Client: The target is a cyclic nucleotide-binding domain-containing protein from Bacteroidota.

Target sequence: MKSLLEHISRFVALDNYETDKLSHFGKLLLLKKKDFLWKEGQICRAQYFVIKGCLRLYYLNEKGQEQITQFAIENWWIADIRSLDMRQPSVFHLQAVENSEVLSLDIDSMNQLLEAVPRLEKYFRLVQQRAYGATQQRLRFLHSLSKEEQYRQFIQAFPGFTERIPQYMLASYLGFTPEYLSELRKKHAASIS

Starting minibinder: MSRATRPFTPEVLERLKAEARREPDPRKAEAAIITLDWAIFELGDHGNMTELQAEEVADALLR

This is the structural model for those sequences.
Amino acid sequence: MKSLLEHISRFVALDNYETDKLSHFGKLLLLKKKDFLWKEGQICRAQYFVIKGCLRLYYLNEKGQEQITQFAIENWWIADIRSLDMRQPSVFHLQAVENSEVLSLDIDSMNQLLEAVPRLEKYFRLVQQRAYGATQQRLRFLHSLSKEEQYRQFIQAFPGFTERIPQYMLASYLGFTPEYLSELRKKHAASIS
Amino acid sequence: MSRATRPFTPEVLERLKAEARREPDPRKAEAAIITLDWAIFELGDHGNMTELQAEEVADALLR
Repeated sequence: MKSLLEHISRFVALDNYETDKLSHFGKLLLLKKKDFLWKEGQICRAQYFVIKGCLRLYYLNEKGQEQITQFAIENWWIADIRSLDMRQPSVFHLQAVENSEVLSLDIDSMNQLLEAVPRLEKYFRLVQQRAYGATQQRLRFLHSLSKEEQYRQFIQAFPGFTERIPQYMLASYLGFTPEYLSELRKKHAASIS
Repeated sequence: MSRATRPFTPEVLERLKAEARREPDPRKAEAAIITLDWAIFELGDHGNMTELQAEEVADALLR
């Protein structure tokens, strides 16, 4: 797949033979908006690469409210790594936010791919390290800034993304109530000249 | 070639953070640096950001 090959090339160089091998692994999935890849209680059995669209990972709190912990857009990998690795039921749902196209690599396919193209070990290690670093920086962002500053900085840093998703999901992702986000949106709109 | 097509690099991130440190308002500077660290990790390594886009984001964070 072209978008995956382009993403891999940012980290490692594959020759034509390795590129051809890669094209034989994984399963292409077409998801409609609101489709689930899994729901709470099911085991995550694959890692997913987003070719097009947007996925969200969320759990339900004690009040039954959705708490979004992660989004994934084009060129991102997403899974419940603990569920995948330990073969334990996930506490999360993985759901398409919009019509999406994803590549699914189950554990057996991943192992076969890494045997056929060992250079991809470096790719996945680097991608996972970068994803972990991003999680650390997100925690720093959420704990270091006031909620008003978080909103202002986020919409400036991710303007295309904030327009792609429903605002209640943005509120959940930032740890806001929908009502508070609405107040911040009004404040921001009033301050724009 | 062009900044509009060149992918973002870690060197660009460090340059943008150094520029943000020069902001006279220390609260603005800190917020921009923290946001750059997160936004660039989330977007830059996934091929979703060019060098020009990273520069534009950094400018917007300081406004």

Consultant: Every structure and binding outcome here is a computational prediction, and none is a measurement.

Client: The first step is I40Y, in the binder's second helix. What happens?

Consultant: Computed binding goes up. I40 has no lasting contact with the target, whereas tyrosine, longer and tipped with a hydroxyl, hydrogen bonds to the target's R130. The binder's R27 also gains a salt bridge to the target's E149 and a hydrogen bond to the backbone of S144, so the benefit may not all be local. Binder A39 loses its packing against target F158. I40Y joins the parent.

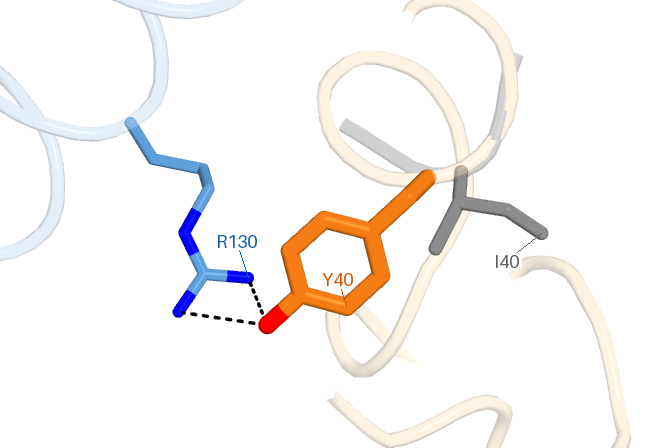
I40Y beside target R130, with the old side chain in gray, the new one in orange and target residues in blue. The close-ups each come from a single predicted structure, whose polar contacts are dashed; the text follows the consensus of the predictions, so the two can differ.

Client: What about L61Y, in the third helix?

Consultant: It is predicted to be strongly deleterious. L61 rests against the target's Q153, but with tyrosine the binder cannot be placed reliably. The larger, rigid ring may not fit there. The parent keeps leucine.

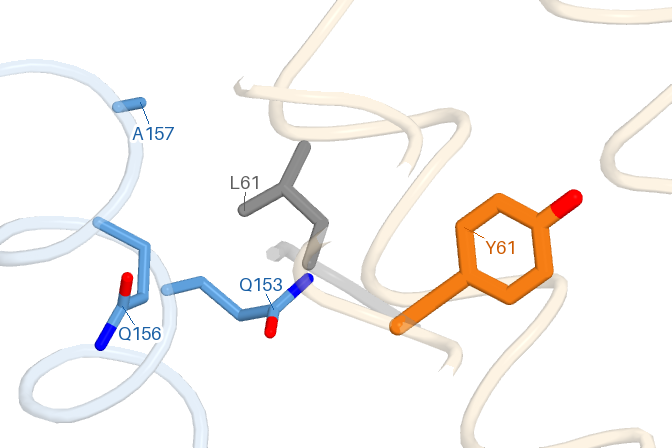
L61Y laid onto the parent's pose, with target Q153, Q156 and A157.

Client: And W38Y, in the second helix?

Consultant: That is predicted to be neutral. W38 nestles among the target's Q137, R138, F141, F154, F158 and Y173. Tyrosine keeps this packing, except that it meets Y173 through a hydrogen bond. This largely aromatic pocket seems to accept either ring, and W38 stays.

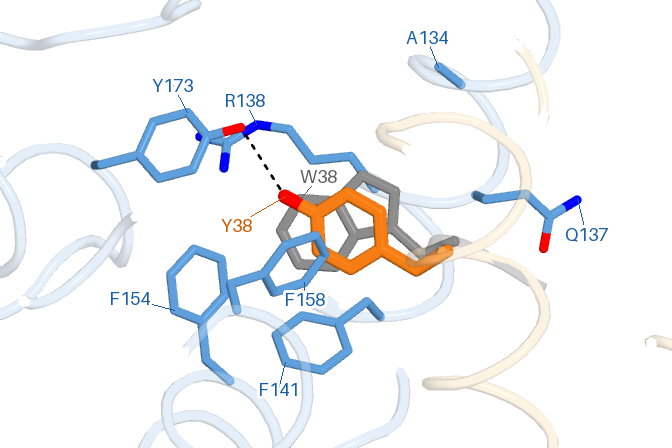
W38Y among target Q137, R138, F141, F154, F158 and Y173.

Client: How does A31V fare, earlier in that helix?

Consultant: Computed binding hardly moves. Both residues touch the target's L145 and Q153 and make a backbone hydrogen bond to Q153. Valine's extra methyl groups find no new partner, so the parent retains alanine.

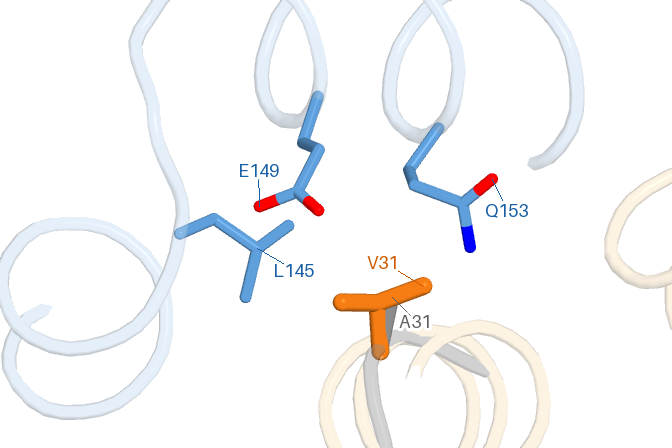
A31V near target L145, E149 and Q153.

Client: What does R63Y do at the binder's C-terminus?

Consultant: It makes no real difference to predicted binding. R63 has no settled partner, while Y63 forms a backbone hydrogen bond to the target's R152. Such a bond may be worth little at a flexible chain end, and binder I34 and E42 lose some packing elsewhere. It is not adopted.

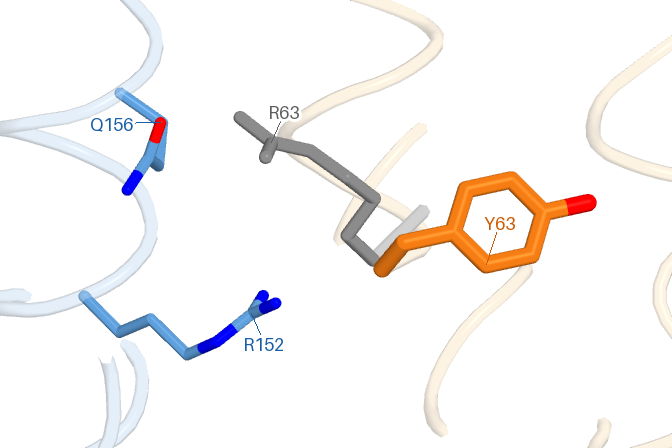
R63Y with target R152 and Q156.

Client: Next is E42Q, late in the second helix.

Consultant: The variant is about as good a predicted binder as the parent. E42 lies against the target's W76, A134 and F158, with a backbone hydrogen bond to W76. Glutamine, similar in length but uncharged, keeps all of that except the A134 contact. The negative charge therefore looks dispensable, though E42 remains.

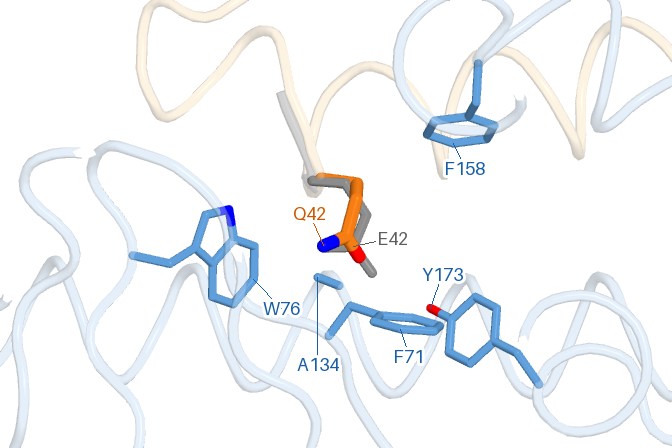
E42Q with target W76, A134 and F158.

Client: What if position 40 changes again, with Y40L?

Consultant: That is expected to hurt. Leucine cannot hydrogen bond to the target's R130 and, like the original isoleucine, finds no stable contact. The binder's R27 also loses its links to target S144 and E149. Both aliphatic residues trail tyrosine, which suggests that its reach and hydroxyl help seat the helix. Y40 stays.

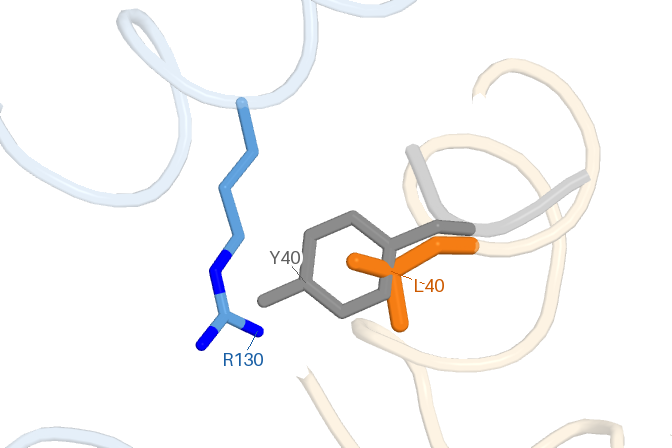
Y40L beside target R130.

Client: And E42N?

Consultant: Computed binding goes down. Asparagine keeps the same contacts with target W76 and F158 as glutamine does, and likewise misses A134. Here, however, binder A31 and I34 also come away from the target's L145. Since glutamine is tolerated, the likelier cause is the shorter side chain, which may shift how the helix lies. The parent keeps E42.

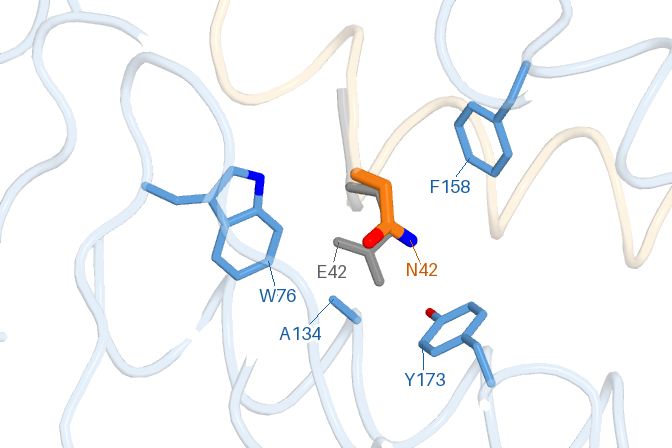
E42N with target W76, A134 and F158.

Client: What comes of T35H, in the middle of that helix?

Consultant: It is predicted to destabilize the complex severely. T35 sits against the target's F141 and Q153 and hydrogen bonds to Q153. With histidine, no trustworthy binding arrangement emerges. An imidazole ring is probably too bulky for a spot that suits a small hydroxyl-bearing residue, so threonine is retained.

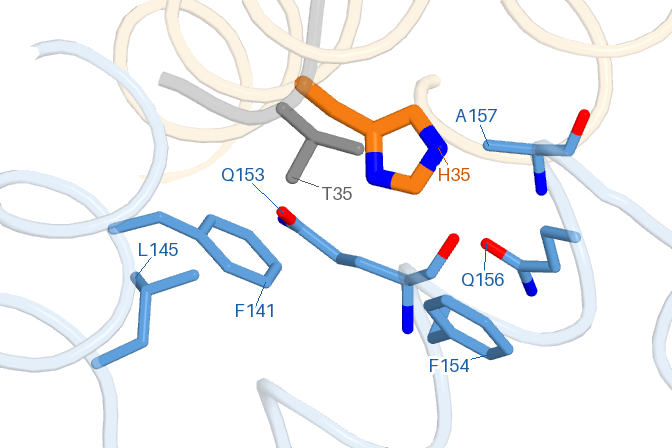
T35H with target F141, Q153 and their neighbors.

Client: How about R63K?

Consultant: The prediction is essentially unchanged. Neither arginine nor lysine engages the target persistently. Taken with the tyrosine result, this suggests the terminal side chain matters little. R63 stays.

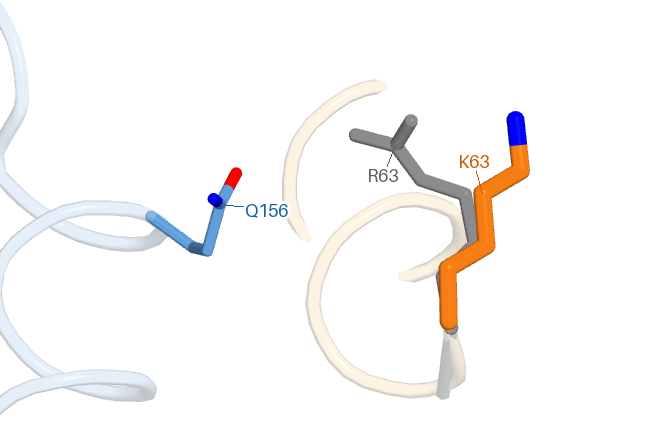
R63K near target Q156.

Client: What is the effect of R27E, early in the second helix?

Consultant: It gives a poorer predicted binder. R27 lies against the target's E149, forms a salt bridge with it and hydrogen bonds to the backbone of S144. Glutamate loses all of this and presumably repels E149. A new contact between binder A31 and E149 does not make up the loss, and arginine is kept.

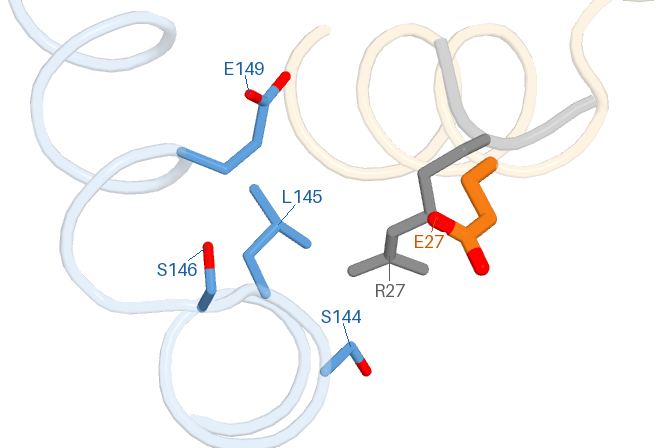
R27E with target S144, L145, S146 and E149.

Client: And D37E, further along the helix?

Consultant: It is expected neither to help nor to hurt. Both acids touch the target's Q137 and form a salt bridge with R140, whose long, flexible side chain can probably adapt to either length. Binder R27 loses its packing against target E149, as it does in several neutral steps, so that packing seems less important than the charge pairing. D37 remains.

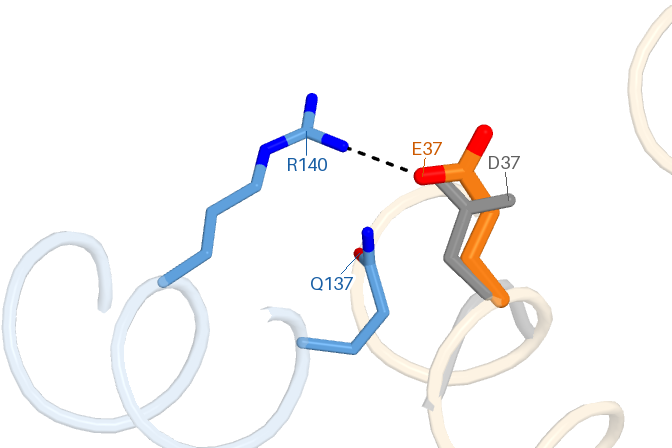
D37E with target Q137 and R140.

Client: Back in the third helix, what does L61N do?

Consultant: Computed binding falls sharply. Leucine's contact with the target's Q153 gives way to a complex whose geometry is uncertain. Asparagine is no larger than leucine, so bulk cannot explain both this and the tyrosine result. My inference is that the site favors leucine's shape and nonpolar character together. L61 is kept.

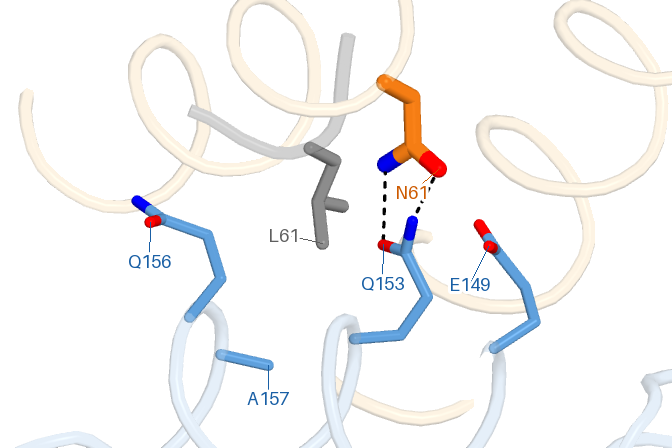
L61N with target E149, Q153, Q156 and A157.

Client: What about A39V, in the second helix?

Consultant: That is predicted to be beneficial. In the parent, A39 only grazes the target's F158, while valine reaches far enough to lie against the ring. The added hydrophobic contact plausibly outweighs a hydrogen bond lost between binder H46 and target H7. A39V is carried into the parent.

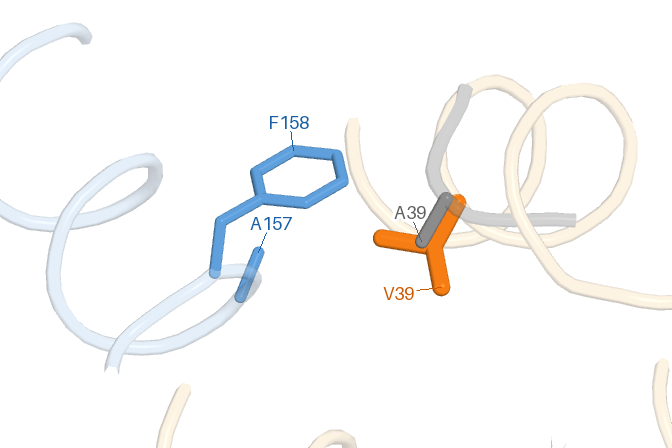
A39V with target A157 and F158.

Client: And N48Q, in the loop after that helix?

Consultant: Predicted binding stays about level. N48 hydrogen bonds to the target's R10, whereas the longer glutamine only brushes it. Losing that bond at no evident cost suggests it contributes little. The parent keeps N48.

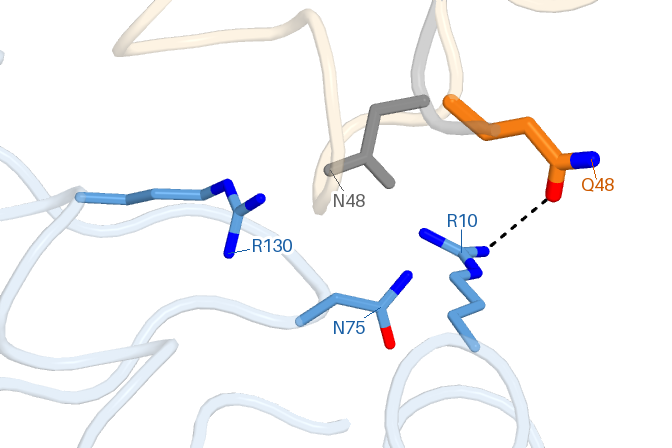
N48Q with target R10, N75 and R130.

Client: Which design is best overall?

Consultant: The one carrying I40Y and A39V. It is a far better predicted binder than the starting design, and its interface is modelled with confidence.

Its sequence is: MSRATRPFTPEVLERLKAEARREPDPRKAEAAIITLDWVYFELGDHGNMTELQAEEVADALLR

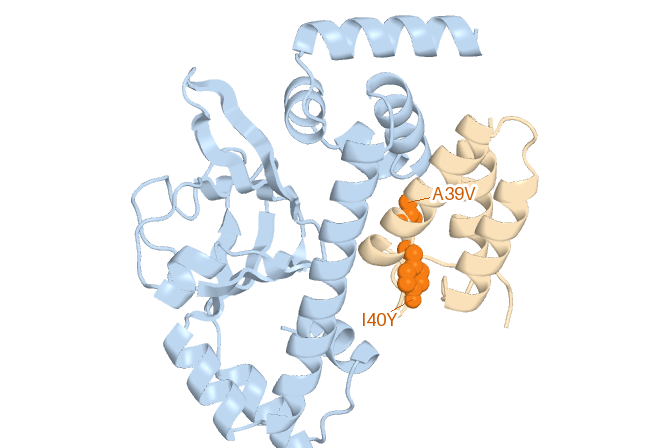
The final complex, with the target in pale blue, the binder in pale orange and the side chains that differ from the start as orange spheres.

Client: So what does this target want from a binder?

Consultant: The predictions favor a helix with a hydrophobic center and charged partners around it. At the center, binder position 38 takes an aromatic, tryptophan or tyrosine, in the pocket lined by the target's F141, F154, F158 and Y173. Valine at 39 covers F158 better than alanine, and the small T35 fits against F141 and Q153. Binder I34, F41 and L43 add packing, though no step tests them.

Around that core, the predictions favor arginine at binder position 27, opposite the target's E149, and either acid at 37, opposite R140. Position 42 does best with the length of glutamate or glutamine. Tyrosine is preferred at 40, although its hydrogen bond to target R130 is not a steady feature of the final model, so the reason remains uncertain. On the third helix, leucine at 61 lies against the target's Q153, Q156 and A157. Binder positions 31, 48 and 63 tolerate the substitutions tried.

The predictions argue most strongly against histidine at 35 and tyrosine or asparagine at 61. They also disfavor a negative charge at 27, a shortened side chain at 42, and leucine or isoleucine in place of Y40.